The target was Thiamine pyrophosphate enzyme N-terminal TPP-binding domain-containing protein, from bacteria.

Target sequence: MKREVAAEIVDSLKEAGVDFVATLTEANLHDLVIALGEDPAIHHVPVTREEEGIGVCAGAYLGGKKPAMVMMNAGFLLSANAIATVCIHPGIPVLMLIGHSGGVGEENAGHATVGALTEPVLQAMHIVYEKVGRFEEIRPAVRDSQTLARSSRRPTAIVLNKQALR

Starting nanobody, numbered sequentially along the chain: EVQLVESGGGVVQPGGSLRLSCAASGFSIRDSTMSWVRQAPGKGPEWVSSILVIFGLILYADSVKGRFTISRDNSKNTLYLQMNSLRPEDTALYYCAKEDFTNSGFDEYSSQGTLVTVSS

The two are predicted to dock like this:
């Protein structure tokens, strides 16, 4: 992920009112994690497990913060049960930024499966999401997804096409 | 020591049917997300179908929806793929996989796969 893409994501999060972000440290999202850690307007909590990130975001919301969770699509799939029980059932809005890899053309079988399952699982959980593949799409997607999450009191997602935004 | 053994492949005419089996040992198939993946000659791997542990979801790729049925028999610890109305484009090596969605990579537990050839 280019540094200017990471900066636009952070600025877009702040403009949308996000003040708390949980992240899983991953090489694919490195520049974004660094940009979040350097911004004084965002309370950044790095976690080691995605379900912990979902949990601290839910707690932050109950404590009056406006949370977002940053993870790769494999992490989303791993944490689907926690998202359902911790956020969806109690009506807790958490914006999820999901880095996506392993779509069509992937040569690694494990990555191909993770890439193929991401959207079907979002759909099965009835999570409204937007796919972002261009720089100019970042800001309106973050704004609109955060607005929807808070008005509907449900998590929403932005699926970042990591290859297109490199 | 997770082991997966696929069987049931073969040569079949277009419009025919095959049932693939995947016998698992070293873990309980009931408690795992299980997938079928295929790889056609000269192409990358293509996800076919999954039974997810979460919610009991059964999902299919658009290319096989309505023709293929994934199922499992927990008493035999075996995953199945019933393939009906087979087409030449379904020709591939079929793998079953135990999915572990870790960020350091995917622990795909499969072995040789089973070859399906659909031809006149």
């Amino acid at each position: 992920m280019k540094r200017e893409v990471a900066a636009e994501i952070v600025d877009s999060l702040k403009e949308a009112g996000v003040d708390f972000v949980a992240t899983l440290t991953e090489a694919n999202l490195h520049d974004l994690v660094i940009a979040l850690g350097e911004d004084p307007a965002i309370h950044h909590v790095p976690v080691t497990r995605e379900e912990e990130g979902i949990g601290v975001c839910a707690g932050a919301y109950l404590g009056g913060k406006k949370p977002a969770m940053v993870m790769m699509n494999a992490g989303f799939l791993l944490s689907a049960n926690a998202i359902a029980t911790v956020c969806i059932h109690p009506g807790i809005p958490v914006l999820m930024l999901i880095g996506h890899s392993g779509g069509v053309g992937e040569e690694n079988a494990g990555h191909a499966t993770v890439g193929a399952l991401t959207e079907p699982v979002l759909q099965a959980m009835h999570i409204v999401y937007e796919k972002v593949g261009r720089f100019e799409e970042i800001r309106p997607a973050v704004r609109d997804s955060q607005t929807l999450a808070r008005s509907s009191r449900r998590p929403t997602a932005i699926v970042l096409n990591k290859q297109a935004l490199r | 020591e997770v082991q997966l053994v696929e069987s049931g492949g073969g040569v079949v005419q277009p419009g025919g049917s095959l049932r693939l089996s995947c016998a698992a040992s070293g873990f309980s198939i009931r408690d795992s997300t299980m997938s079928w993946v295929r790889q056609a000659p000269g192409k990358g791997p293509e996800w076919v179908s999954s039974i997810l542990v979460i919610f009991g979801l059964i999902l299919y790729a658009d290319s096989v929806k309505g023709r293929f049925t994934i199922s499992r028999d927990n008493s035999k610890n075996t995953l199945y793929l019933q393939m009906n109305s087979l087409r030449p484009e379904d020709t591939a090596l079929y793998y079953c996989a135990k999915e572990d969605f870790t960020n350091s990579g995917f622990d795909e537990y499969s072995s040789q796969g089973t070859l399906v050839t659909v031809s006149s």

All structures and outcomes described here were computed with a structural model, so they are plausible predictions that no measurement has confirmed.

## Mutant 1: position 54

Substituting I to D at position 54, in the binder's CDR2 loop, gave a predicted gain and was carried forward. The isoleucine had rested against A80 and N81 on a target helix, whereas the aspartate touched only A80. However, the binder's F55 picked up both of those residues, and its T102 reached target L78. The benefit may therefore have come from how the rest of the binder settled around a smaller, polar side chain.

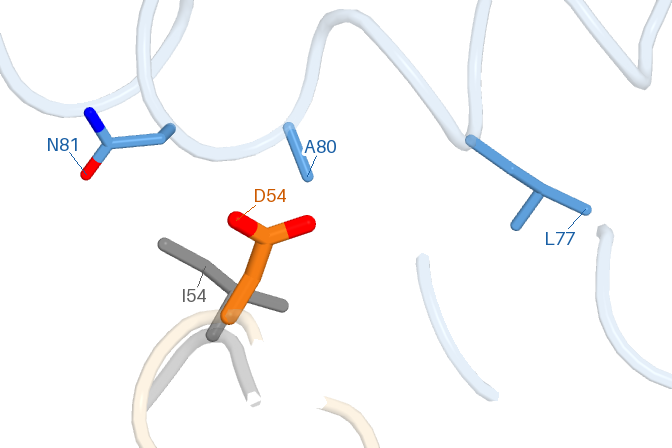
I to D at position 54, with the old side chain in gray, the new one in orange and target L77, A80 and N81 in blue. Here and below, any dashes link polar atoms that lie close in one sampled model; the discussion ignores those that don't recur across predictions.

## Mutant 2: position 55

The mutant with F to L at position 55, next along CDR2, was superior by the score and became the best design so far. The phenylalanine had covered target A80, N81, A84 and M125, and the leucine kept A80 and M125. A smaller, more flexible hydrophobic group probably fitted this largely nonpolar helical patch more comfortably than a rigid ring.

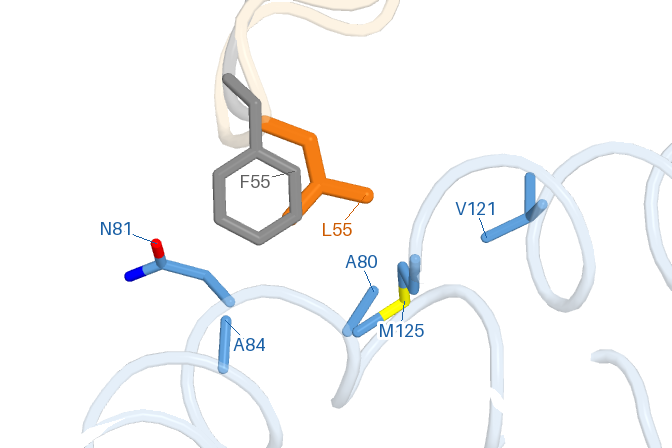
F to L at position 55, with target A80, N81, A84, V121 and M125.

## Mutant 3: position 55

Changing L to K at position 55 brought a large predicted loss, so leucine stayed. Leucine had lain against target A80 and M125, but with lysine the binder could not be placed reliably, leaving no contacts to compare. One likely cause was the cost of burying a charge among nonpolar side chains.

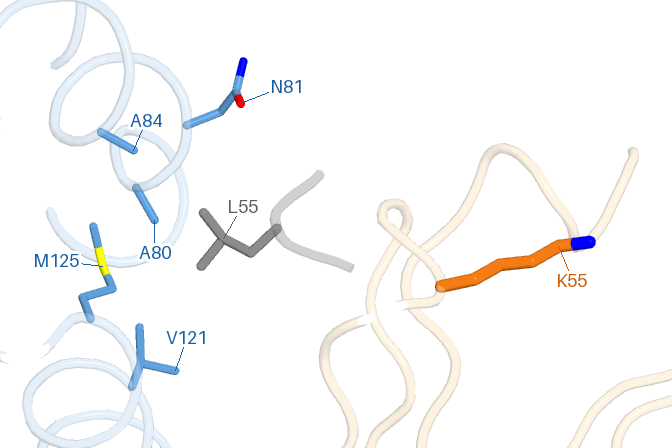
L to K at position 55, overlaid on the earlier design's pose beside target A80, N81, A84, V121 and M125.

## Mutant 4: position 106

In CDR3, F to A at position 106 was superior by the score and was retained. In the best design so far, the phenylalanine had had no consistent partner on the target. The alanine grazed target H111, and binder L59 gained a contact with target L117. Removing a bulky, unengaged ring may have let the binder sit better.

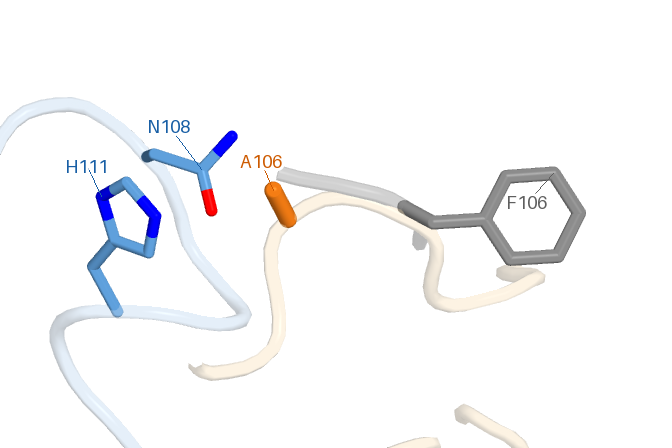
F to A at position 106 near target N108 and H111, with the old binder overlaid on the new pose.

## Mutant 5: position 55

The substitution of L to T at position 55 was far inferior by the score and was dropped. Leucine by then spanned target A80, N81, A84 and M125, while the threonine mutant yielded no trustworthy binding arrangement. Threonine is shorter, branches near the backbone and carries a hydroxyl, so it probably could not fill the same hydrophobic space.

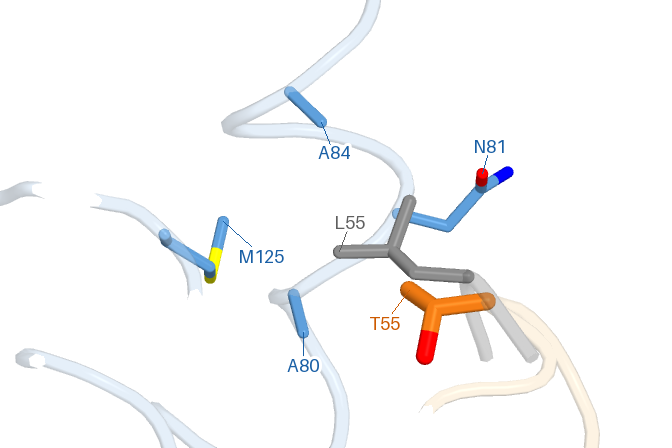
L to T at position 55, with target A80, N81, A84 and M125.

## Mutant 6: position 102

A large predicted loss followed T to I at position 102 in CDR3, and threonine was kept. It had sat firmly against target L78, which the isoleucine only brushed. Binder E108 also lost its hydrogen bond to the backbone of target G110, although binder Y109 gained a contact with target A109. The extra bulk may have displaced the loop, despite isoleucine's chemical match to a leucine partner.

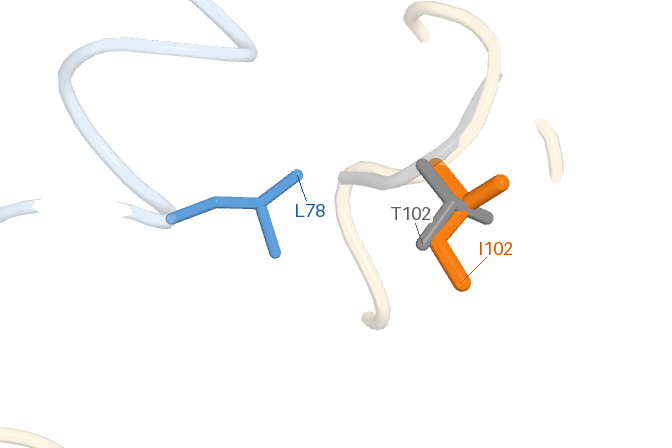
T to I at position 102, beside target L78.

## Mutant 7: position 103

Replacing N with S at position 103, also in CDR3, left the score essentially unchanged and was not adopted. The asparagine had made only glancing contact with target H111, whereas the serine formed a hydrogen bond to target E50. Meanwhile, binder L59 left target L117, and binder E108 lost its hydrogen bond to target G110. These changes may have offset one another.

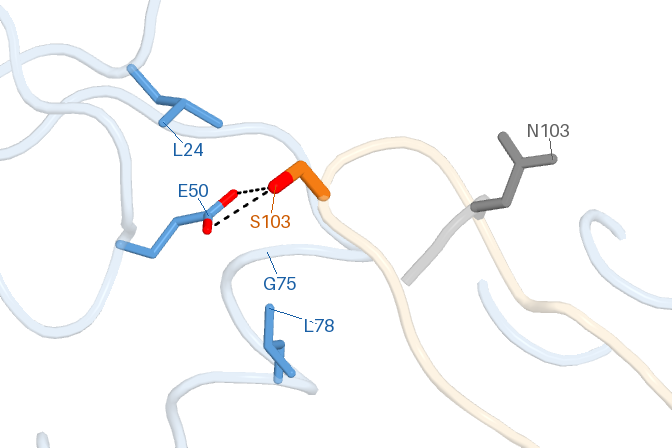
N to S at position 103 near target L24, E50, G75 and L78, with the old binder overlaid on the new pose.

## Mutant 8: position 52

With L to F at position 52 in CDR2, the mutant was markedly inferior by the score and was set aside. The leucine had lightly touched target L117 and V121. The ring pressed more fully on both, but binder L59 lost its own contact with L117. Phenylalanine possibly crowded this helix face and kept neighboring residues from seating.

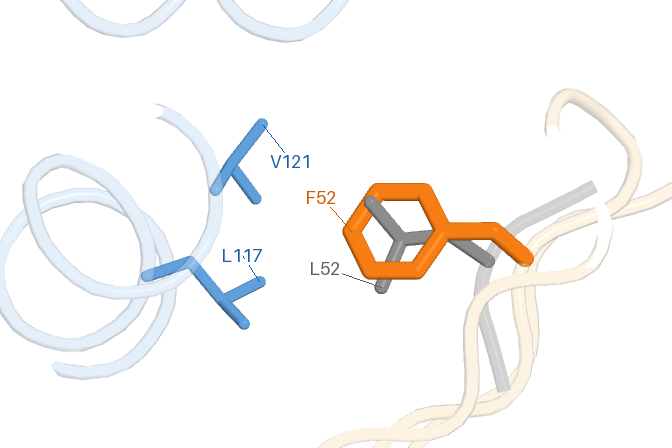
L to F at position 52, with target L117 and V121.

## Mutant 9: position 101

The CDR3 substitution of F to L at position 101 caused a large predicted loss, so phenylalanine remained. Its ring had bridged target L77 and L78 on one helix and V114 on another. Leucine held the first pair but no longer reached V114, and a new contact between binder W47 and target P120 did not compensate. This site seemed to need the reach of the aromatic ring.

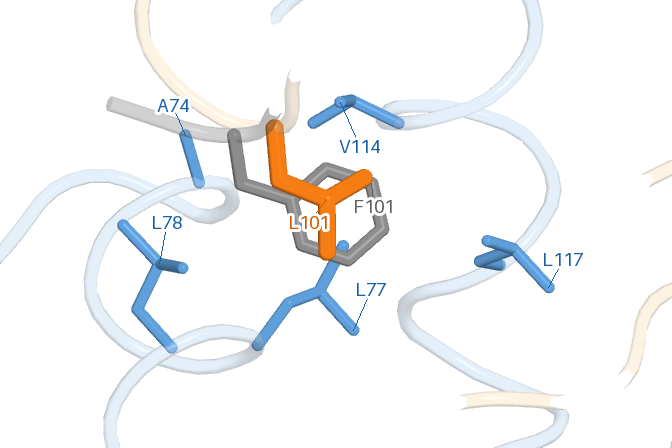
F to L at position 101, with target A74, L77, L78, V114 and L117.

## Mutant 10: position 108

Near the end of CDR3, E to S at position 108 produced a predicted gain and joined the best design so far. The glutamate had leaned on target A109 and G110 and hydrogen-bonded to the G110 backbone, while the serine merely skimmed G110. In the binder's framework, P45 gained target E106 and W47 gained target P120, though L59 lost target L117. A short side chain may have let the framework approach more closely, outweighing the lost bond.

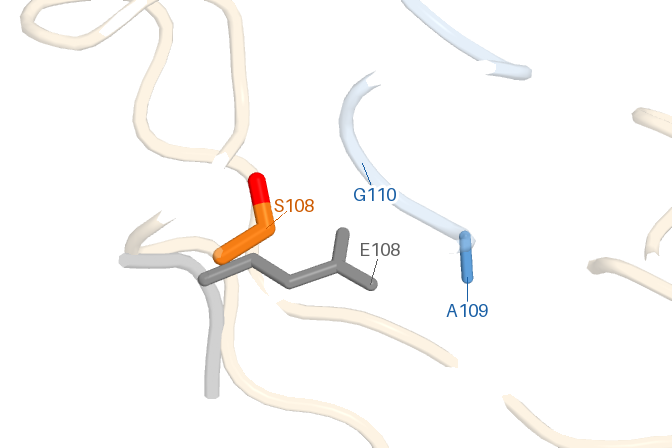
E to S at position 108, with target A109 and G110.

## Mutant 11: position 99

Shortening E to D at position 99, at the base of CDR3, was much inferior by the score, and glutamate was retained. Both side chains contacted target T113. Elsewhere, binder L55 lost target A84 and binder L59 regained target L117. The unchanged charge suggested that length mattered, but the contacts did not explain so large an effect.

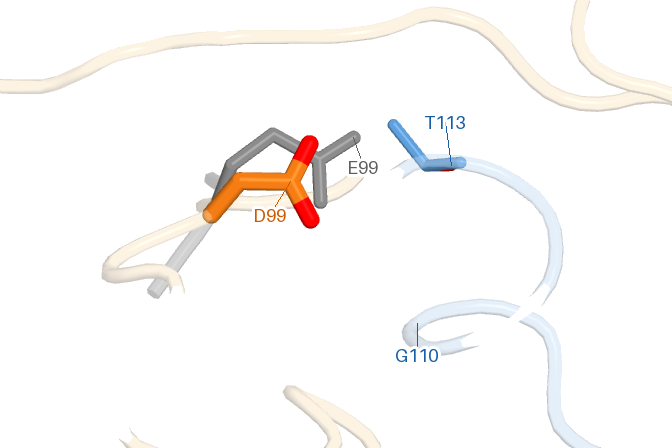
E to D at position 99, with target G110 and T113.

## Mutant 12: position 106

The mutant carrying A to N at position 106 was about level with the best design so far, which kept its alanine. That residue had grazed target N108 and H111, while the asparagine lay against H111 and hydrogen-bonded to it. The new bond perhaps only repaid the cost of taking the polar groups out of water.

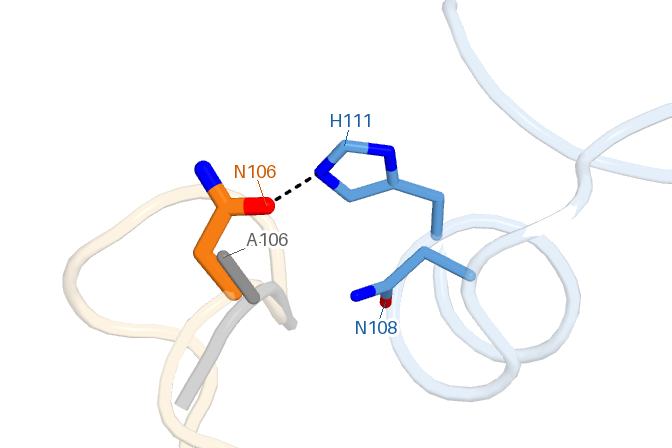
A to N at position 106, with target N108 and H111.

## Mutant 13: position 50

Introducing S to R at position 50, on the strand leading into CDR2, led to a large predicted loss and was not carried forward. The serine had just reached target L117, and with arginine no dependable placement of the binder emerged. A long, charged side chain probably had no room against this hydrophobic part of the target.

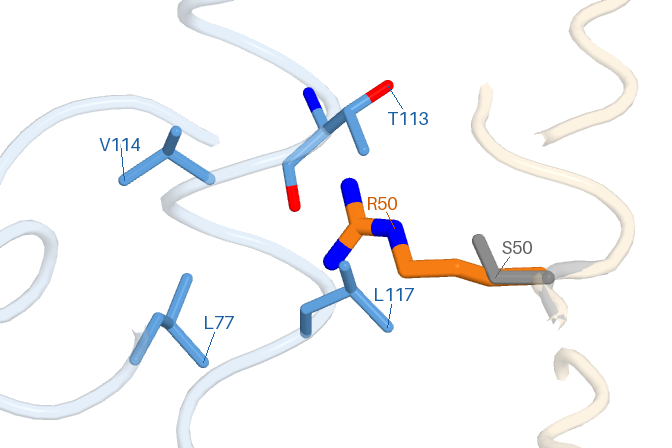
S to R at position 50, overlaid on the earlier design's pose beside target L77, T113, V114 and L117.

## Mutant 14: position 28

In CDR1, S to T at position 28 was roughly neutral by the score, and serine stayed. Neither residue made lasting contact with the target, so an added methyl group presumably had little to affect.

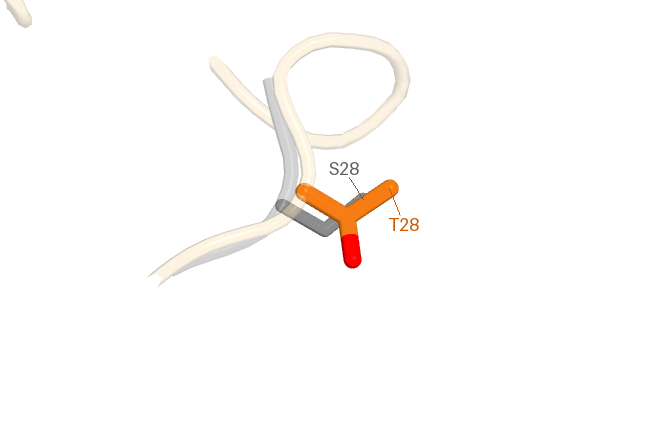
S to T at position 28, with no target residue near enough to be drawn.

## Mutant 15: position 108

The substitution of S to Y at position 108 proved far inferior by the score and was discarded. Where serine had only brushed target G110, tyrosine lay against both A109 and G110. However, binder P45 lost target E106, and binder L52 lost target L117. The ring may have acted as a wedge, adding local contact while loosening the fit elsewhere.

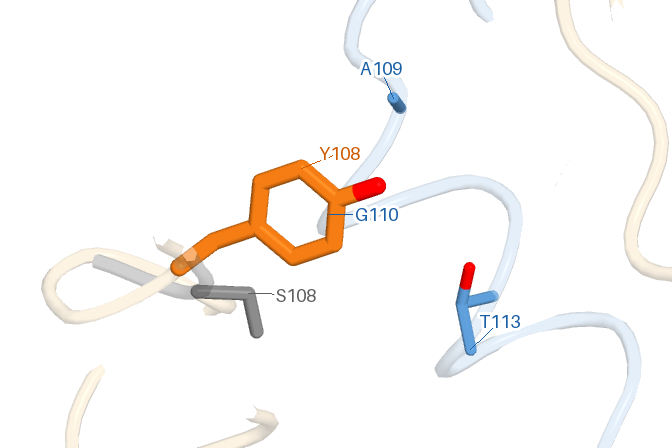
S to Y at position 108, with target A109, G110 and T113.

## Mutant 16: position 108

Changing S to R at position 108 gave a large predicted loss, leaving serine in place. In place of serine's faint contact with target G110, arginine rested on A109 and G110 and hydrogen-bonded to T113 and the A109 backbone. Binder A106 also gained target G110, but binder P45 lost target A112 and binder T102 lost target L78. As with glutamate and tyrosine, a larger side chain here appeared to cost more across the interface than it earned locally.

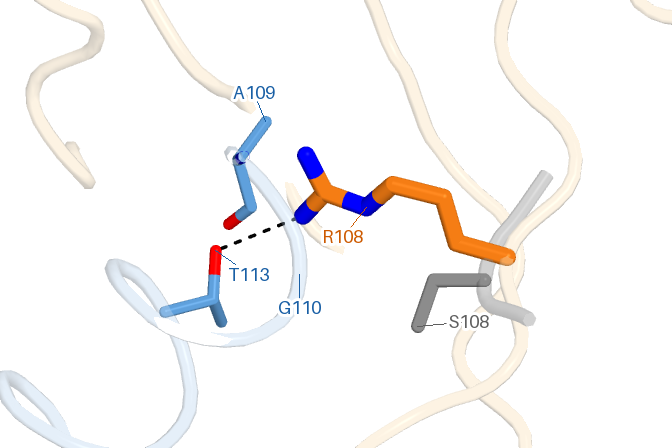
S to R at position 108, with target A109, G110 and T113.

## The resulting design

The best design overall combined I to D at position 54, F to L at position 55, F to A at position 106 and E to S at position 108. It was far superior to the starting nanobody by the score, and its interface was predicted with confidence.

Final sequence: EVQLVESGGGVVQPGGSLRLSCAASGFSIRDSTMSWVRQAPGKGPEWVSSILVDLGLILYADSVKGRFTISRDNSKNTLYLQMNSLRPEDTALYYCAKEDFTNSGADSYSSQGTLVTVSS

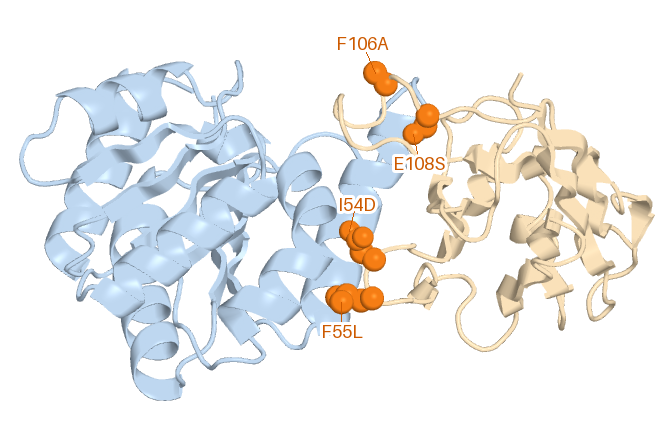
The whole final complex, with the target in pale blue, the binder in pale orange and the side chains that differ from the start as orange spheres.

## What the target wanted from a binder

The predictions favored a mostly hydrophobic surface, closely sized to the target's helices. Binder F101 lay across target L77, L78, V114 and L117, where its ring was preferred to leucine. Binder L55 covered target A80, N81, A84 and M125, where leucine was preferred to phenylalanine and strongly preferred to lysine or threonine. Binder E99 on target T113 did not tolerate shortening to aspartate, nor did binder T102 on target L78 tolerate isoleucine.

The binder's P45, W47, L57, L59 and Y95 completed the interface along the target stretch from E106 to A124, although none of them was varied.

Elsewhere on the binder, the predictions favored aspartate over isoleucine at position 54, a modest side chain such as alanine or asparagine at 106, and serine at 108. They disfavored arginine at 50, phenylalanine at 52 and large residues at 108. Extra hydrogen bonds at 103, 106 or 108 brought no predicted gain, suggesting that the fit of the whole face mattered more than added local contacts.